Reading a Dscam2 interface one round at a time

The target is Down syndrome cell adhesion molecule-like protein Dscam2 from Paraneoptera, in a sequence that may be only one domain of it. Dscam proteins are cell adhesion molecules best known for their role in wiring the nervous system.

Target sequence: MCAGASYDSQGPTFTVEPPPRVDLTNEGGAGVECSGRGNPAPRVEWHQGGGLGGLGQGEAGAGVRTVPGVRHLLDNGSLVFPPFQAAAFRQDIHWGVYRCVLSNSVGVVVSRDVAVRAGELPKAQGDMS

The binder is a 63-residue minibinder.

Starting binder sequence: HINIMTKKERFERYGVKASEVDRVEEEEVEDKNGKPWTFASVYKKGSEEPIRMLFRPNLKIVN

Computed backbone of the complex, before any changes:
Amino acid sequence: MCAGASYDSQGPTFTVEPPPRVDLTNEGGAGVECSGRGNPAPRVEWHQGGGLGGLGQGEAGAGVRTVPGVRHLLDNGSLVFPPFQAAAFRQDIHWGVYRCVLSNSVGVVVSRDVAVRAGELPKAQGDMS
Amino acid sequence: HINIMTKKERFERYGVKASEVDRVEEEEVEDKNGKPWTFASVYKKGSEEPIRMLFRPNLKIVN
Repeated sequence: MCAGASYDSQGPTFTVEPPPRVDLTNEGGAGVECSGRGNPAPRVEWHQGGGLGGLGQGEAGAGVRTVPGVRHLLDNGSLVFPPFQAAAFRQDIHWGVYRCVLSNSVGVVVSRDVAVRAGELPKAQGDMS
Repeated sequence: HINIMTKKERFERYGVKASEVDRVEEEEVEDKNGKPWTFASVYKKGSEEPIRMLFRPNLKIVN
């Protein structure tokens, strides 16, 4: 067992807190890292939220889920938006505010808001193929 | 048993020493089931960005 006082449990802290803004394009996608430490090791969840209500939903399994080919939650806690064809743009996924949430039995911490935005893509007027 | 926690111990649960804290901004929020939480923005000395903690109010906090 570990030595030291109060060594049994500790609430989460961020090792890598996500940036306040992530720009993506359909051609390049993007990845967002989030990680932390604690005892027990914290779970990493991502929440997509308008307002404070999303934070209070923090029961197990309440975070965003992988949508194959569109948004992937990796085992290491990263949220990845793979490249996609322009017609596959999902405004409910590729444009919004996300938050990384670390939780364990001791407590919960929440990252800064992460504005994920598909940049305005150049569009030719009229016929584009 | 009653869980008694000082303000200092509240931060130390997260590895933050009370001596490192500049200020705390708290607000009460509700989850989707109507259960209350305290959302605390804890600003450390020399830091412009807070640590954002969520607490359930069922812990007794003593000064």

The modelled site centres on a target strand, G107 to V110, which runs on into S111 and R112. Beside it lie a loop with G11 and P12, the acidic residue E17, a greasy patch at L52, and a loop containing Q57. The binder meets the strand mainly with Y14 on its first helix and with R52 and L54 on its fourth strand. Its V29 covers L52, while K32 lies against Q57.

Structures and binding changes alike are computed, by a model that scores predicted interfaces, and none of them is measured. Each round compares a variant with the reference, meaning the best design so far.

Round 1. The starting design is the reference. What happens with K32H in a loop, together with R52F and L54V on strand 4?

Result: predicted binding is far weaker, so the starting design stays the reference. The model no longer places this variant reliably. In the reference, R52 forms a salt bridge with the target's E17 and L54 packs against V108 and V110, while both make backbone hydrogen bonds to the target strand. One likely factor is that F52 has no charge to offer E17, but the three mutations are not separated.

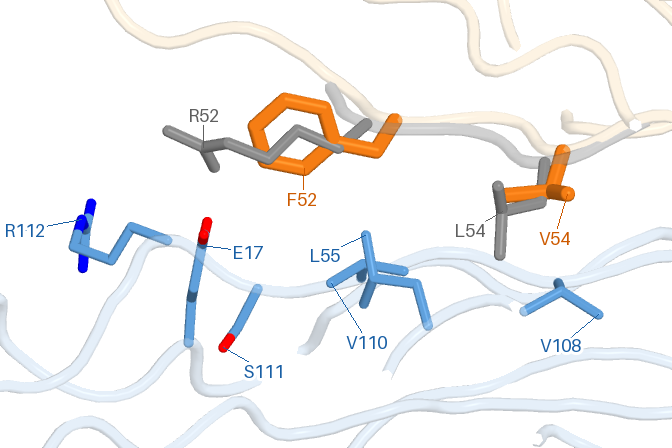
Close-up of R52F and L54V laid onto the earlier design's pose, with the old side chains gray, the new ones orange and target residues including E17, V108, V110 and R112 blue. Dashes in these pictures mark polar contacts in a single prediction; a bond that most other predictions lack is treated as absent in the text.

Round 2. What do R13L, on helix 1, and N63D, at the tail end of the chain, do together?

Result: predicted binding is weaker, and the reference is unchanged. Again the variant has no dependable placement. R13 contributes a backbone hydrogen bond to the target's G11, and N63 has no lasting contact with the target. Neither fact explains the loss, because replacing a side chain does not directly remove a backbone bond.

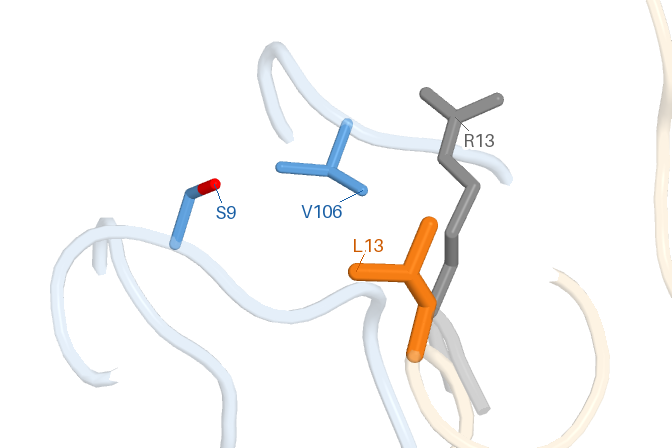
Close-up of R13L laid onto the earlier design's pose, with target residues S9 and V106.

Round 3. Now the helix changes at two neighbouring positions, R13Y and Y14N, and strand 2 carries E27V. Does the interface hold?

Result: it does not, and predicted binding is far weaker. The reference stays. Y14 packs on the target's G11, P12, G107 and V109, and its side chain hydrogen-bonds to the backbone of V108. Asparagine is smaller and not aromatic, so it probably cannot cover the same surface. E27 touches nothing on the target here, and the share of blame due to each mutation is unknown.

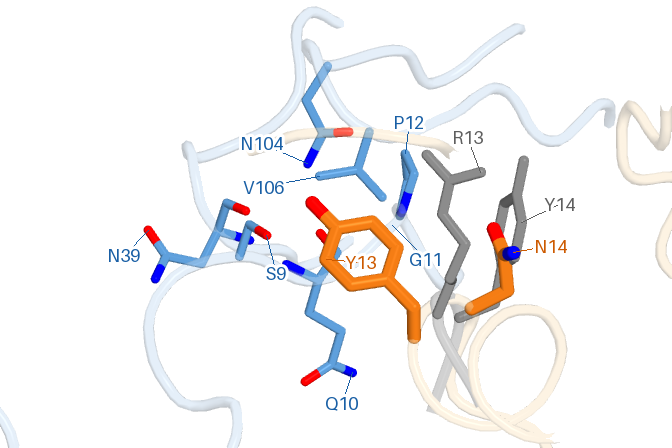
Close-up of R13Y and Y14N laid onto the earlier design's pose, with target residues including G11, P12, N104 and V106.

Round 4. G15S falls in the loop just after the helix, and E27N on strand 2. Is so small a pair tolerated?

Result: predicted binding is far weaker, and the reference remains in place. G15 only grazes the target's Q10, and E27 has no contact to lose. Serine is larger than glycine and might crowd this spot, but the recorded contacts alone do not account for so large a drop.

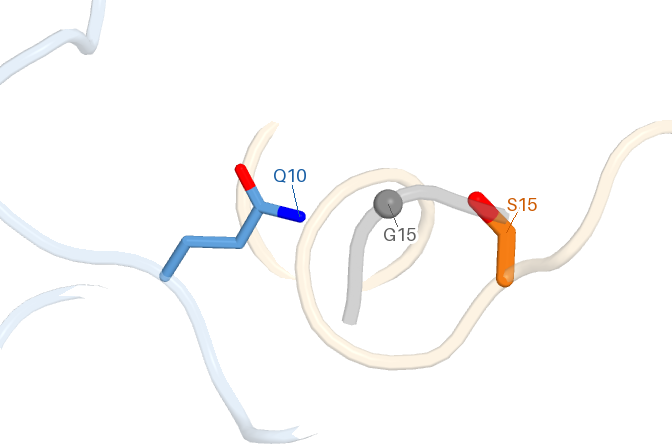
Close-up of G15S laid onto the earlier design's pose, with target residue Q10.

Round 5. What if Y14H on the helix comes with F39L on strand 3?

Result: predicted binding is stronger, and this variant becomes the reference. H14 still packs on the target's G11, G107 and V109, adds V108, and hydrogen-bonds to the backbone of P12 instead of V108. L39 gives up F39's packing on V110. Elsewhere, the binder's W37 now packs on Q57, and E49 is no longer close to E17, which is also negative. Histidine keeps an aromatic ring at position 14, which may be why the contact survives, but the gain belongs to the pair.

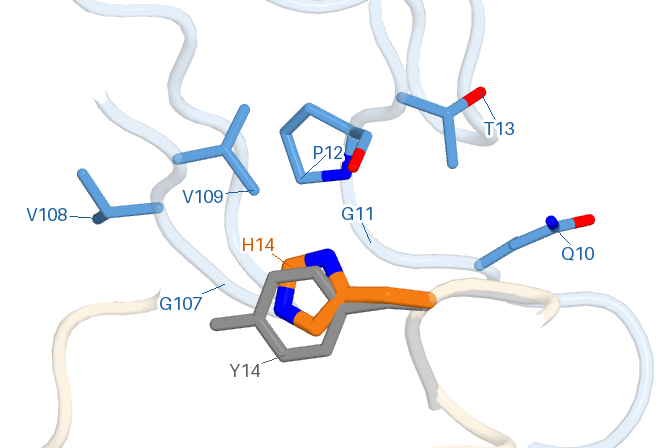
Close-up of Y14H, with target residues including G11, P12, G107, V108 and V109.

Round 6. Starting from that reference, what do R13M and H14Y do on the helix?

Result: predicted binding is weaker, and the reference keeps its H14. M13 preserves both the backbone hydrogen bond to G11 and the packing on V106. Y14 recovers the contacts tyrosine makes in the starting design, including the side-chain bond to the backbone of V108, and E49 is again near E17. The contacts show an exchange more than a loss, so the cause is unclear.

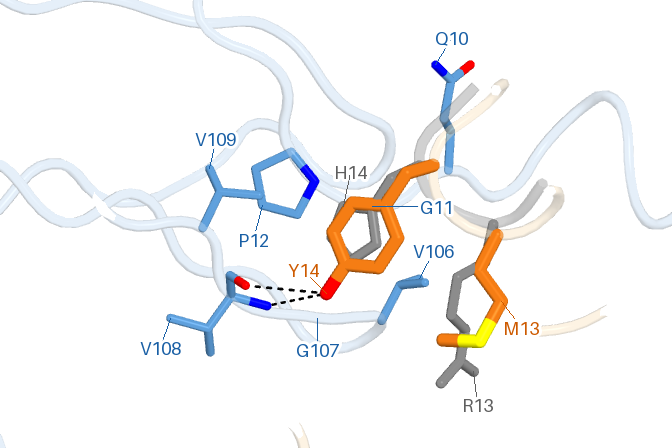
Close-up of R13M and H14Y, with target residues including G11, P12, V106, G107 and V109.

Round 7. E30D shortens an acidic side chain on strand 2, and R52K replaces one basic residue with another on strand 4. Does it matter?

Result: predicted binding is about the same, so the reference is kept. K52 loses the salt bridge with the target's E17 and the packing on S111 and R112. It retains the backbone hydrogen bond to V110 and the packing there. D30 grazes L52 just as E30 does. Keeping a positive charge near E17 may soften the loss.

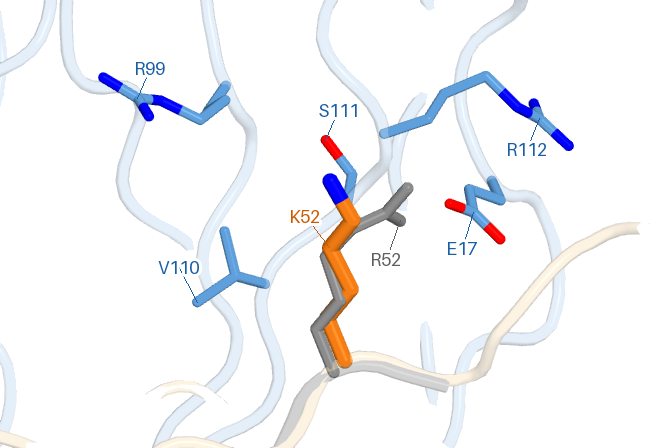
Close-up of R52K, with target residues E17, R99, V110, S111 and R112.

Round 8. What follows from E30I on strand 2 and L54F on strand 4?

Result: predicted binding is far weaker, and the reference does not change. The model gives no trustworthy arrangement for the variant. L54 packs between V108 and V110 on the target and bonds to V108 through its backbone. Phenylalanine is bulkier and may not fit where leucine does, although E30I could also contribute.

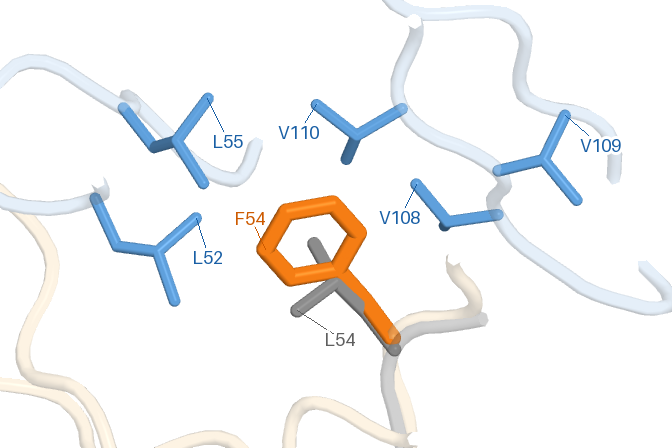
Close-up of L54F laid onto the earlier design's pose, with target residues including L52, V108, V109 and V110.

Round 9. E30D returns, this time with K32P in the neighbouring loop. Better or worse?

Result: neither, as predicted binding hardly moves, and the reference stands. In this reference K32 makes only slight contact with the target's G53 and A62, and E30 only grazes L52. Both contacts disappear, and their slightness probably explains why so little changes.

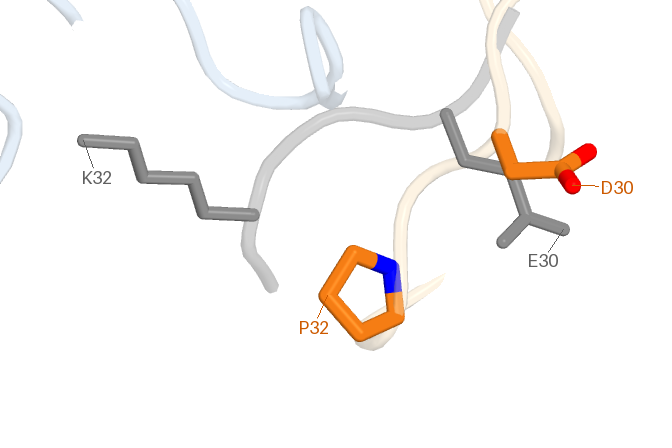
Close-up of E30D and K32P with the old binder laid onto the new pose, where no target residue is close enough to be drawn.

Round 10. What about H14Y on the helix, V29F on strand 2 and V42I on strand 3?

Result: predicted binding is weaker, and the reference is retained. F29 reaches the target's L55 as well as L52, while position 42 touches nothing before or after. Y14 makes its familiar tyrosine contacts, and E49 again lies near E17. Extra greasy contact does not rescue this combination, and the contacts do not say which mutation costs most.

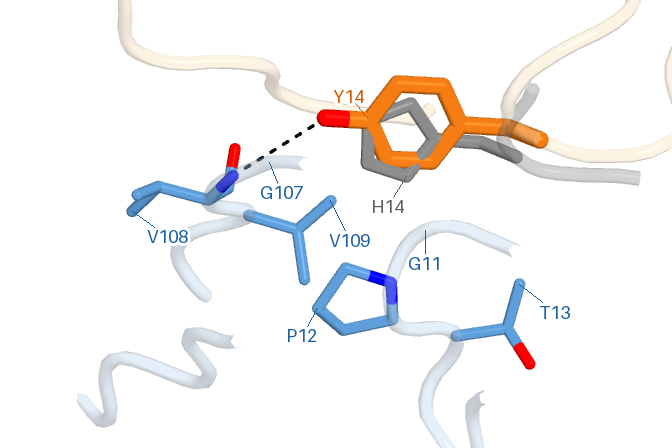
Close-up of H14Y, with target residues including G11, P12, G107, V108 and V109.

Round 11. R13K keeps the charge on the helix, while D31S removes one from strand 2. What changes?

Result: predicted binding is about the same, so nothing is carried forward. K13 keeps the backbone bond to G11 and the packing on V106, and S31 just brushes G53. E49 comes close to E17 here too, without a predicted loss, so that proximity alone is a poor explanation for the weaker rounds.

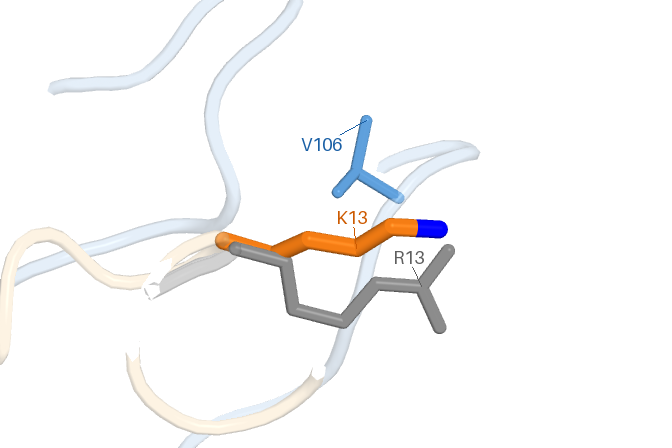
Close-up of R13K, with target residue V106.

Round 12. E49G removes a charge from a loop, and R52E reverses one on strand 4. Can the site absorb both?

Result: predicted binding is far weaker, and the reference is untouched. In the reference, E49 forms a salt bridge with the target's R112 and R52 forms one with E17. Glycine cannot pair with R112, and E52 would set negative against negative at E17. Lost and reversed charges are a plausible cause, though the variant has no reliable pose to confirm it.

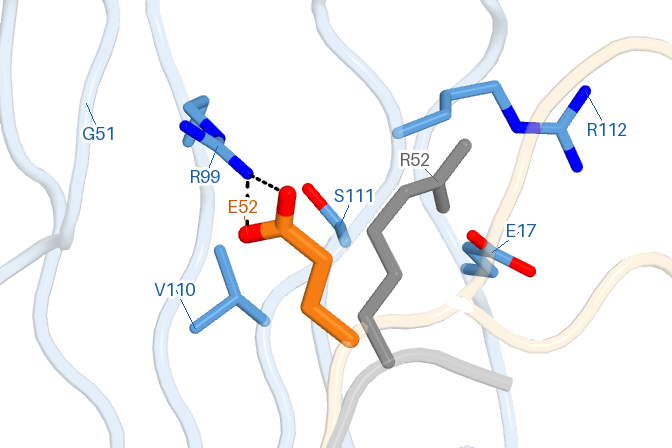
Close-up of R52E, with target residues including E17, R99, V110 and R112.

Round 13. R10F and R13L make the helix greasier, and V29F does the same on strand 2. How does the trio fare?

Result: predicted binding is stronger, and all three mutations enter the reference. The binder's pose shifts. L13 keeps R13's contacts with G11 and V106, F10 lightly touches V106, and F29 covers both L52 and L55. E27 now packs on L52, and R56 bonds to the backbone of N104. H14 gains P12 but loses G107, V109 and its hydrogen bond. Added nonpolar cover may help, but round 10 shows that F29 alone does not guarantee a gain.

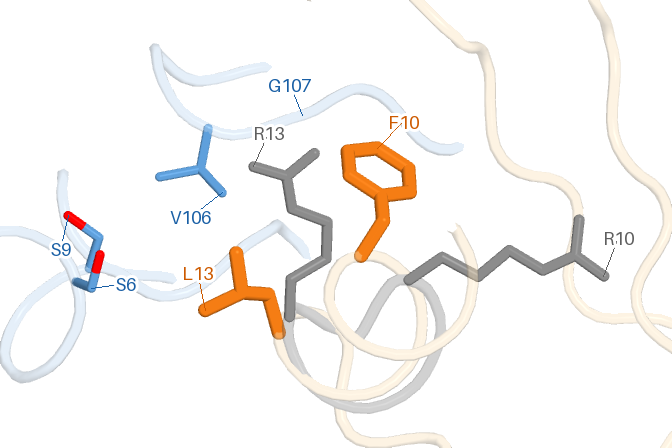
Close-up of R10F and R13L, with target residues S6, S9, V106 and G107.

Round 14. In the shifted pose, what happens with H14Y on the helix, M53I on strand 4 and P57S in a loop?

Result: predicted binding is stronger, and this becomes the reference. Y14 packs on G107 and V109 as well as on G11 and P12. I53 touches V108 and V109 as lightly as M53 does, and position 57 stays clear of the target. R56 loses its hydrogen bonds to the backbones of N104 and S105. Tyrosine's larger ring may suit this pose better than histidine, but the three mutations arrive together.

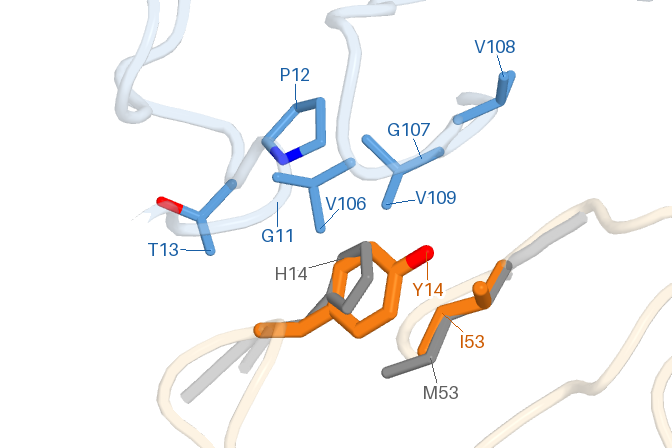
Close-up of H14Y and M53I, with target residues including G11, P12, G107, V108 and V109.

Round 15. L13M on the helix and F29V on strand 2 exchange greasy residues for other greasy residues. Is that neutral?

Result: no, predicted binding is weaker, and the reference keeps L13 and F29. M13 holds the backbone bond to G11 but loses V106, and V29 covers L52 without L55. Reduced nonpolar contact is a reasonable explanation, shared between the two.

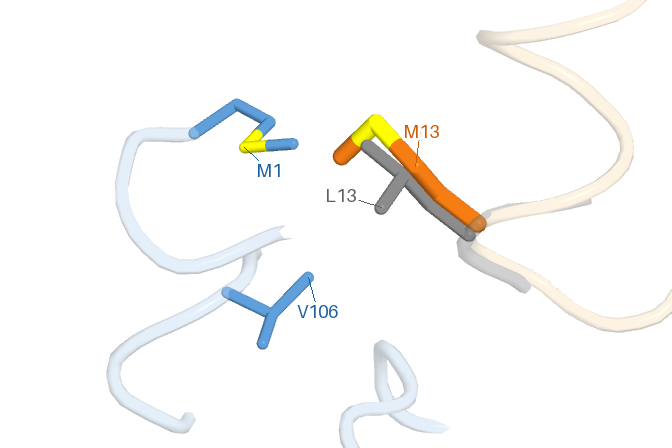
Close-up of L13M, with target residues M1 and V106.

Round 16. R56P on strand 4 and I61L on strand 5 both lie away from the target. Can they matter?

Result: predicted binding is stronger, and both are carried forward. Neither position has a lasting target contact before or after, so the interface does not explain the gain. An effect on the binder's own fold is possible but not shown.

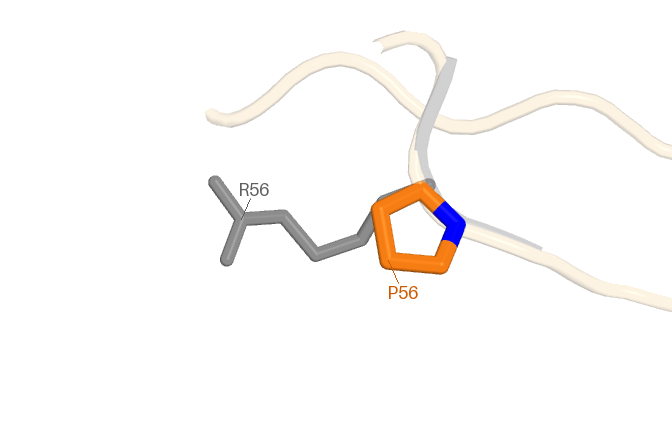
Close-up of R56P, where no target residue is close enough to be drawn.

The best design overall is this variant from round 16, with predicted binding far stronger than that of the starting design.

Final binder sequence: HINIMTKKEFFELYGVKASEVDRVEEEEFEDKNGKPWTLASVYKKGSEEPIRILFPSNLKLVN

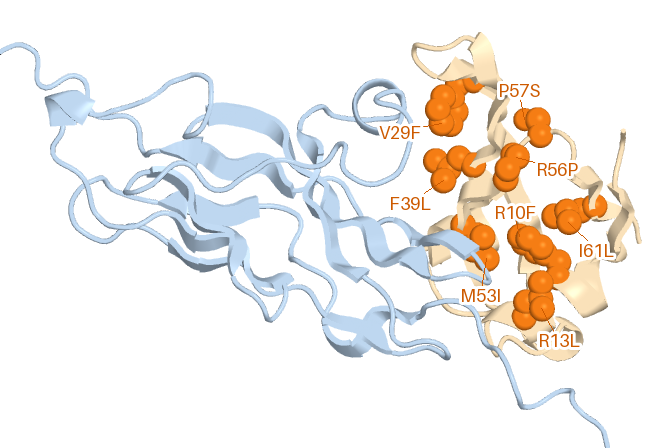
The whole final complex, with the target pale blue, the binder pale orange and the side chains that differ from the start shown as orange spheres.

What does this target want from a binder? The predictions favor a greasy strand residue against V108 and V110. Leucine at 54 fills that role, and both the smaller valine and the larger phenylalanine appear only in far weaker combinations. Next to it, position 52 favors a positive charge facing E17. Arginine makes the salt bridge and lysine is tolerated, whereas phenylalanine and glutamate appear in failed combinations. E49 offers a matching negative charge to R112.

On the helix, position 14 favors an aromatic ring over G11, P12, G107 and V109. Whether histidine or tyrosine is better seems to depend on the pose and its partners. Position 13 works best here as leucine against V106, but only in the later setting, since R13L is part of a weaker pair in round 2. Phenylalanine at 29 covers L52 and L55 in the final design, with a similar caution from round 10.

The changes to avoid are losing or reversing the charge at 52, resizing L54, and putting a small polar residue at 14. G15S and changes at E27 also deserve caution, though they are never tested alone. Positions 30 and 32 look more forgiving: E30D and K32P together change little. Finally, round 16 is a reminder that residues away from the interface can shift predicted binding for reasons the contacts do not reveal.